The target is a DUF2087 domain-containing protein from Bacillota.

Target sequence: MEQKLNIKRFLDDSGRITQLPQKQKVRYALLEYLAEKFEIDCSYTERDVNDICNKWHTFEDYFLLRRELVDNGLLCRERDDSIYWKVPINTKERKVNDEY

Starting nanobody, numbered sequentially along the chain: EVQLLESGGGEVQPGGSLRLSCAASGFTISSYLTSWYRQAPGKQREWVSVISPGGITAYAESVKGRFTISRDNAKNTLYLQMSSLRAEDTAVYYCAKLKSISGPSGYTYWGQGTLVTVKP

The two are predicted to dock like this:
Amino acid sequence: MEQKLNIKRFLDDSGRITQLPQKQKVRYALLEYLAEKFEIDCSYTERDVNDICNKWHTFEDYFLLRRELVDNGLLCRERDDSIYWKVPINTKERKVNDEY
Amino acid sequence: EVQLLESGGGEVQPGGSLRLSCAASGFTISSYLTSWYRQAPGKQREWVSVISPGGITAYAESVKGRFTISRDNAKNTLYLQMSSLRAEDTAVYYCAKLKSISGPSGYTYWGQGTLVTVKP
Repeated sequence: MEQKLNIKRFLDDSGRITQLPQKQKVRYALLEYLAEKFEIDCSYTERDVNDICNKWHTFEDYFLLRRELVDNGLLCRERDDSIYWKVPINTKERKVNDEY
Repeated sequence: EVQLLESGGGEVQPGGSLRLSCAASGFTISSYLTSWYRQAPGKQREWVSVISPGGITAYAESVKGRFTISRDNAKNTLYLQMSSLRAEDTAVYYCAKLKSISGPSGYTYWGQGTLVTVKP
């Protein structure tokens, strides 16, 4: 499947995520979209991450979104959760898709 | 005044090794995210590696398994150990003190860079 999935049906008019579907490909595409709201060369506190997640979704579950970002390798964090940062290393599927 | 000074660049054959150093002053290196970046001629600067205050590291896919970031807190110095060097690793390498989104002043600080050339 084209990795540029149509995620617009899961976004409102302001670009906020309205639901996180169970289908893994679409779910991951939404998480990648959310990760794009983070800068690569910047550190974030846990509160900063929560605030960004809150800005970009509508269903009052920033815990889920933060956990999913970390579990899917889109953010890294310290063991004590004091600092988060974006990991720009998960780009190989996009490069492979360009070759197809 | 925050300063970062890279050294250790030079010419090396493919498959060779180099160790880059970044001497930091004006801040404690172990209190911030610090990173290596590189820029090849005609290309955008790209991220290479990062080390967190707690010692957690990450690497760009293109350098995983070949490069190792480390630091010596007593010398306030960041390192990049490069091995199995390839022609595509030719670039100017920069170290950086990364900004914090919530911190005072939102600036990332850069060194002047050190040139690495991998020639057959």

All structures and outcomes here are computed, and none has been tested in the laboratory.

## Design 1: L33P+K99R

In the binder, L33 of CDR1 rests against target S43 and W85. K99 of CDR3 forms a salt bridge with target E39, touches C42 and pairs its backbone with S43. With both mutated, the modelled interaction gets much weaker, so the starting nanobody remains the reference. No reliable pose emerges, and the two effects cannot be separated.

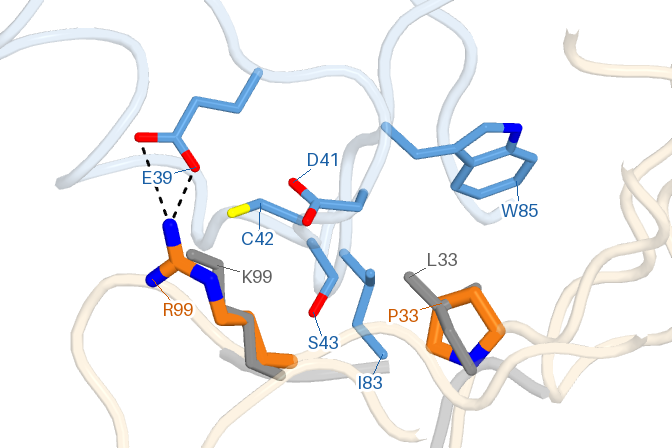
L33P+K99R near target E39, S43 and W85, with old side chains gray, new ones orange and target residues blue. Only one of the repeated predictions is pictured each time, with dashes for its possible hydrogen bonds; the text goes by what most predictions agree on, which may be fewer bonds.

## Design 2: L33M

Methionine alone replaces the leucine lying against target S43 and W85. By the model, this design is less likely to bind. Its placement is uncertain, so contacts offer no explanation.

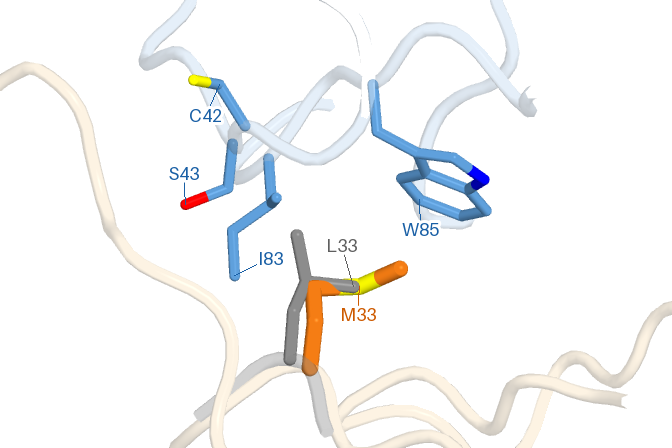
L33M beside target S43, I83 and W85.

## Design 3: L33W+S52W

Both old residues touch target W85, and S52, in CDR2, also hydrogen-bonds to target E78. Predicted binding becomes far less likely. The model finds no convincing pose; two tryptophans may crowd the same patch.

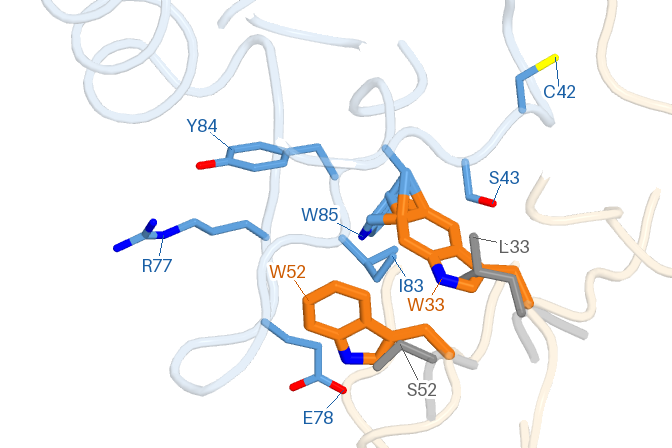
L33W+S52W around target E78, I83 and W85.

## Design 4: L33P+K99R+I101F

The mutations of design 1 return with a change at CDR3's I101, which lies against target C42, Y44 and D48 and pairs its backbone with S43. The modelled interaction is about as strong as that of the reference, which stays.

P33 touches target S43 and I83, R99 keeps the salt bridge, and F101 retains isoleucine's contacts while reaching target I52. Only I101F separates this design from design 1, so it accounts for the recovery, probably by burying more surface.

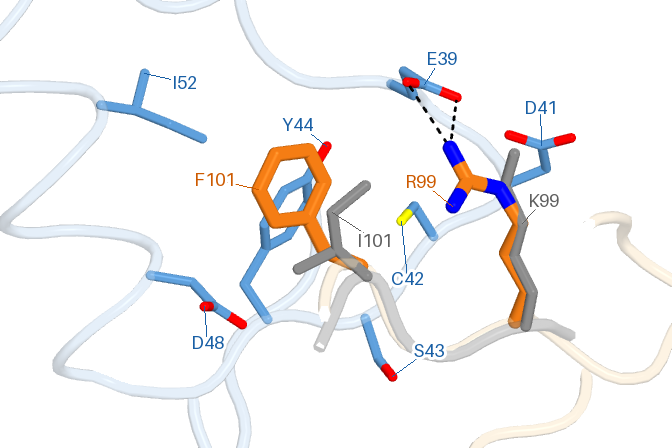
I101F and K99R with target E39, Y44, D48 and I52.

## Design 5: S100G+I101V

Two CDR3 residues shrink: S100, which grazes target C42 and S43, and I101, which sits on target C42, Y44 and D48. The modelled interaction gets weaker. Without a dependable pose, reduced packing and a floppier loop are only possibilities.

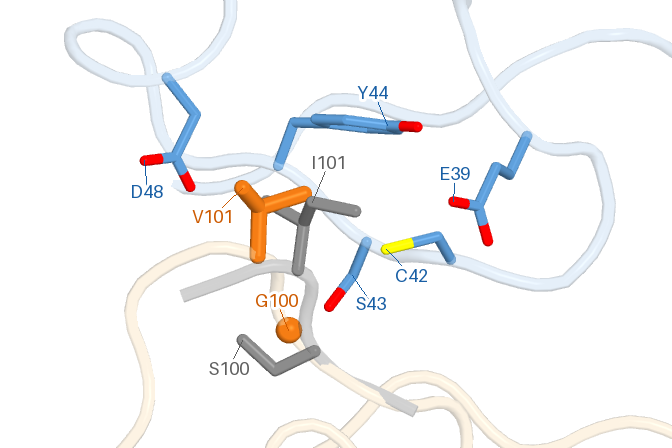
S100G+I101V near target C42, S43, Y44 and D48.

## Design 6: L33I+G103Y+T108N

L33 contacts target S43 and W85. In CDR3, G103 has no lasting partner and T108 only brushes target D41. The model rates the triple mutant less likely to bind. It cannot place the binder reliably, and no single mutation can be blamed.

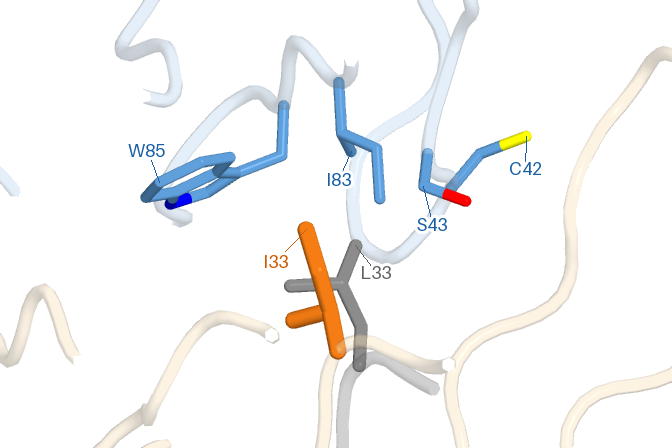
L33I next to target S43, I83 and W85.

## Design 7: S100R+S102F

Large side chains replace two CDR3 serines: S100, at the edge of target C42 and S43, and S102, hydrogen-bonded to target D48. Binding is less likely, by the model. The pose is unresolved, though phenylalanine might suit the acidic neighbourhood poorly.

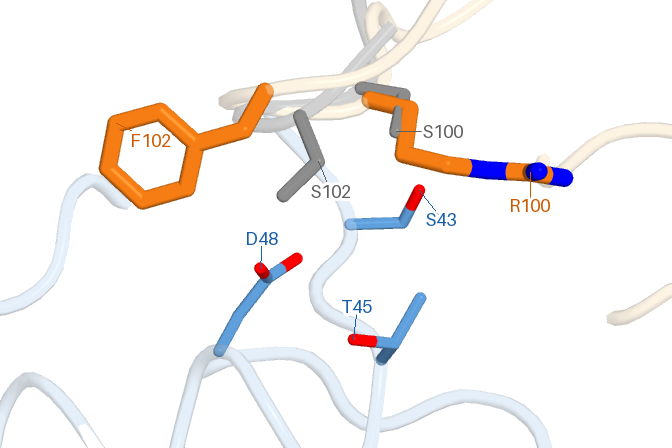
S100R+S102F beside target S43, T45 and D48.

## Design 8: L33M+A58Q+L98G

L33 lies against target S43 and W85, A58 in CDR2 makes no consistent contact, and L98 in CDR3 presses on target D41. The modelled interaction gets stronger, and this design becomes the reference.

M33 rests on target W85, while Q58 hydrogen-bonds to that residue and touches target C76 and V87. G98 hardly meets target D41, which gains hydrogen bonds to binder S35 and the backbone of binder K99. Removing leucine may let the aspartate reach polar partners. Since L33M alone was unfavorable, the gain appears to need at least one of the other mutations.

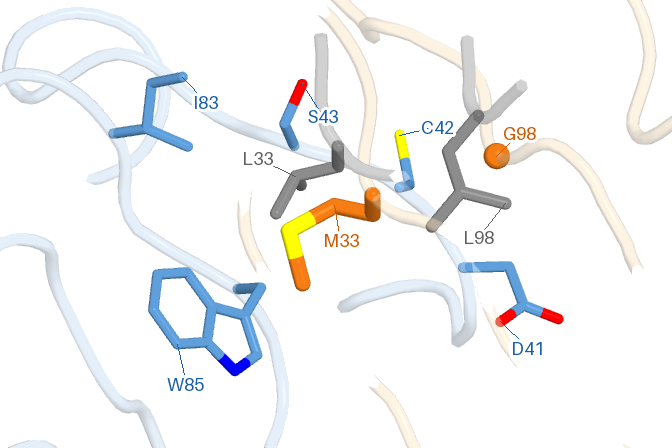
L33M and L98G with target D41, S43 and W85.

## Design 9: P53I+Q58W+T108D

In the new reference, CDR2's P53 sits on target I83, Q58 contacts target C76, W85 and V87, and T108 leans on target D41. The mutant is much less likely to bind, by the model. No trustworthy pose results. Crowding by tryptophan and repulsion between binder D108 and target D41 are both plausible.

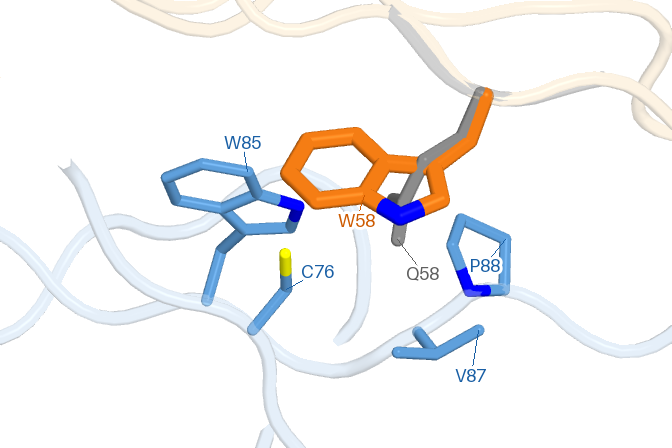
Q58W, laid onto the reference pose, near target C76, W85 and V87.

## Design 10: S100R

The serine that skims target C42 and S43 becomes arginine, now with no accompanying mutation. The model finds binding more likely, and S100R joins the reference. Arginine touches the same residues just as lightly, so contacts do not explain the gain. Suspicion for design 7 shifts toward S102F, although the backgrounds differ.

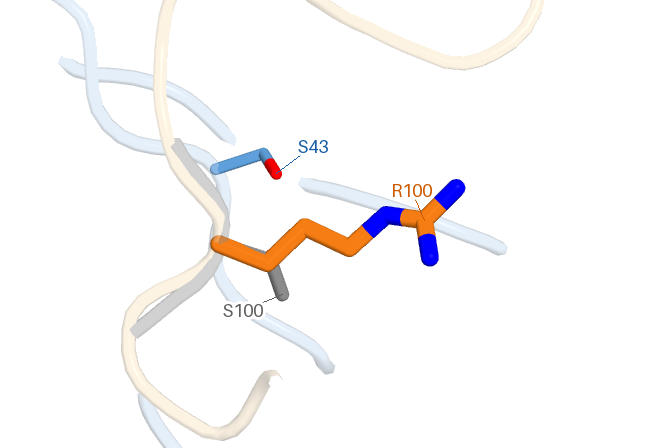
S100R beside target S43.

## Design 11: K99R

K99 pairs its charge with target E39, touches C42 and makes backbone hydrogen bonds with D41 and S43. With arginine, the modelled interaction is essentially unchanged, and the reference keeps lysine. These contacts persist, suggesting that either positive side chain serves.

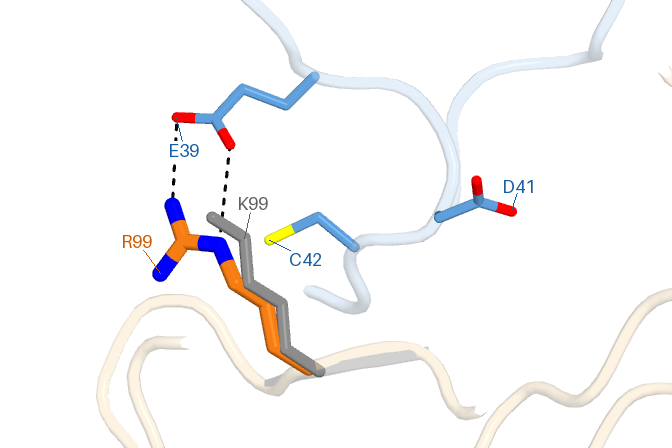
K99R with target E39, D41 and C42.

## Design 12: I56Y

I56, in CDR2, lies across target E78 and W85. Tyrosine makes the modelled interaction much weaker. It still touches target W85 but loses E78, so this spot probably fits a compact aliphatic group better than a long aromatic one.

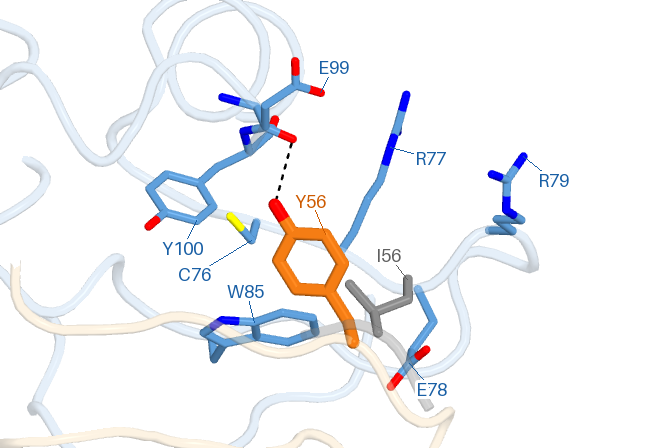
I56Y near target E78, R79 and W85.

## Design 13: K99R+I101F+T108H

All three sites are in CDR3: K99 bridges to target E39, I101 covers target C42, Y44 and D48, and T108 touches target D41. By the model, this combination is more likely to bind, and it becomes the reference.

R99 preserves the salt bridge, F101 extends to target I52, and H108 adds a hydrogen bond to target D41. K99R alone was neutral, so the added packing and hydrogen bond are the likelier causes, in unknown proportions.

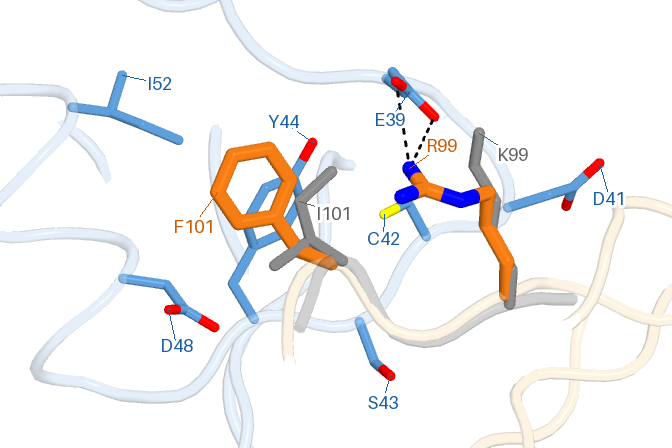
K99R and I101F against target E39, Y44, D48 and I52.

## Design 14: S52M+P53T+G54R

In this CDR2 turn, S52 and the backbone of G54 hydrogen-bond to target E78. S52 also touches target W85, and P53 rests on target I83. The predicted interaction weakens.

Both hydrogen bonds disappear, and T53 does not keep the contact with target I83. R54 gains a salt bridge with target D80 and M33 spreads onto target D41, C42 and S43, but these additions apparently cannot replace the original turn's fit.

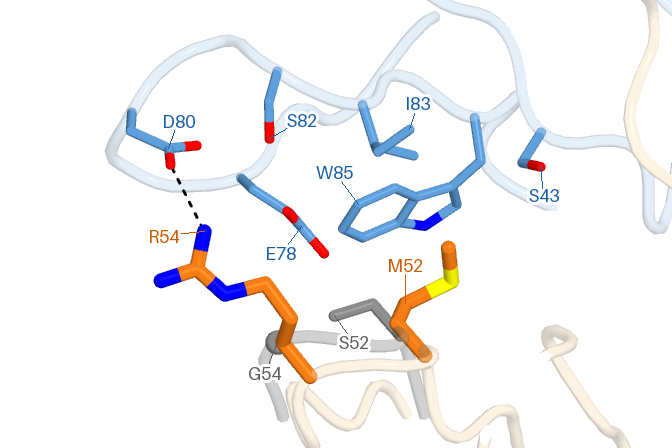
S52M and G54R near target E78, D80 and W85.

## Design 15: S52N+G54N

Asparagines replace the two residues that hydrogen-bond to target E78. Binding becomes far less likely, by the model.

Both still bond to target E78, and M33 and Q58 pick up contacts with target D41 and V87, respectively. However, P53 leaves target I83, and Q58 loses its hydrogen bond to target W85. The larger residues may shift CDR2, preserving local bonds at their neighbours' expense.

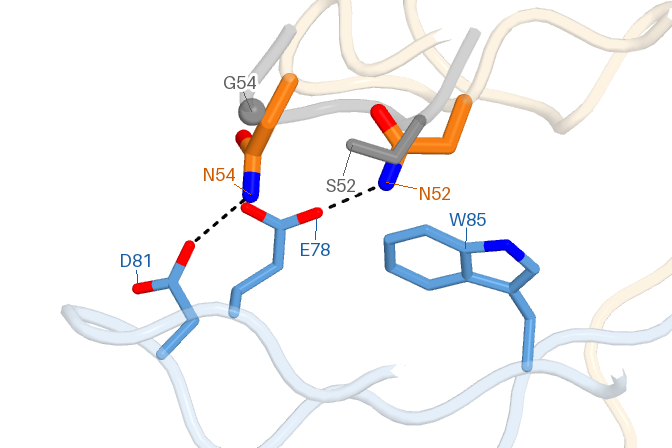
S52N+G54N with target E78, D81 and W85.

## Design 16: S52D+G98V+R99N

S52 bonds to target E78, G98 scarcely reaches target D41, and R99 supplies the salt bridge to target E39. The modelled interaction weakens sharply. There is no reliable pose to inspect, but aspartate could repel target E78, valine could crowd D41, and asparagine has no charge to offer E39.

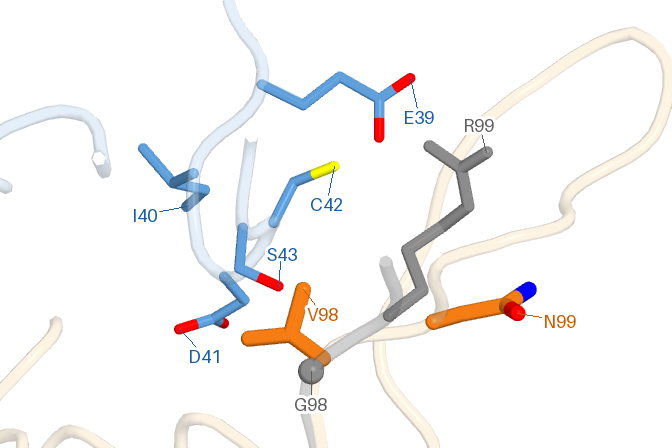
G98V and R99N, laid onto the reference pose, beside target E39, D41 and S43.

## Design 17: R100I+G103D

R100 makes only glancing contact with target C42 and S43, and G103 has no regular partner. The model judges this design more likely to bind, making it the reference. I100 remains peripheral, D103 finds no steady partner, and S102 loses its hydrogen bond to target D48. The contacts leave the improvement unexplained.

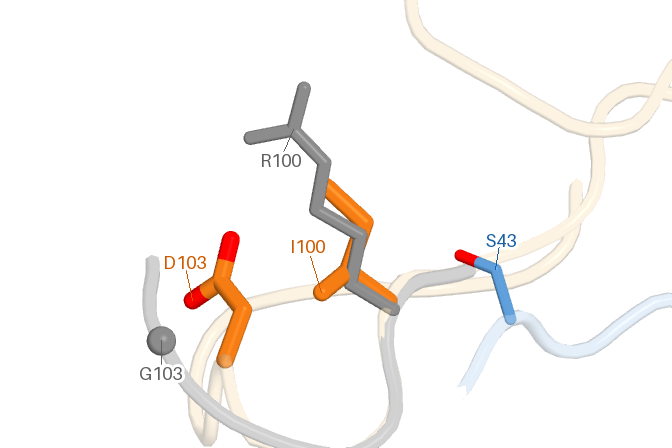
R100I+G103D near target S43.

## What the target wants

Design 17 is the best overall, with a confidently predicted interface, and by the model it is far more likely to bind than the starting nanobody. It carries L33M+A58Q+L98G+K99R+S100I+I101F+G103D+T108H.

Final sequence: EVQLLESGGGEVQPGGSLRLSCAASGFTISSYMTSWYRQAPGKQREWVSVISPGGITQYAESVKGRFTISRDNAKNTLYLQMSSLRAEDTAVYYCAKGRIFSDPSGYHYWGQGTLVTVKP

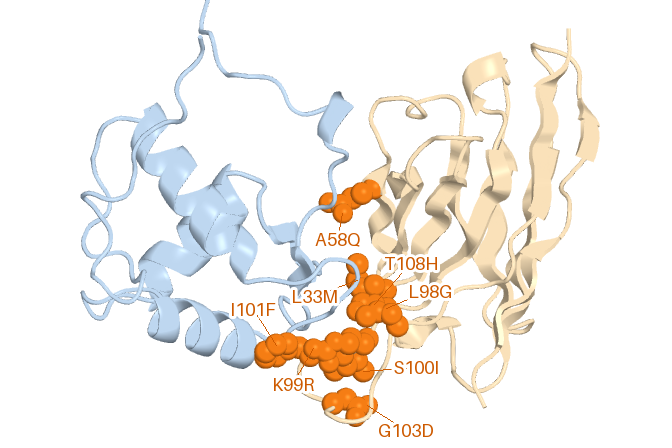
The final complex, with the target pale blue, the binder pale orange and side chains that differ from the start as orange spheres.

In CDR3, the predictions favor backbone pairing with target D41 and S43, lysine or arginine at 99 facing target E39, and phenylalanine at 101 covering target C42, Y44, D48 and I52. Around target D41 they favor room and polar partners: glycine at binder position 98, hydrogen bonds from binder S35 and Y37, and histidine at 108, which in the final complex bonds to target E39. Several of these choices succeeded only in combination.

A second patch centres on target E78, I83 and W85. Here the predictions favor keeping binder S52, P53, G54 and I56, with M33 packing against the tryptophan and Q58 hydrogen-bonding to it. The framework extends the interface: binder E46 meets target K92, binder W47 meets target P88 and N90, and binder E61 and S62 meet target E93.

The predictions disfavor extra bulk in the CDR2 turn or at 56, even when it creates new contacts. They also suggest caution about placing acidic residues opposite target D41 or E78, or removing the positive charge at binder position 99, although those changes were never tried alone.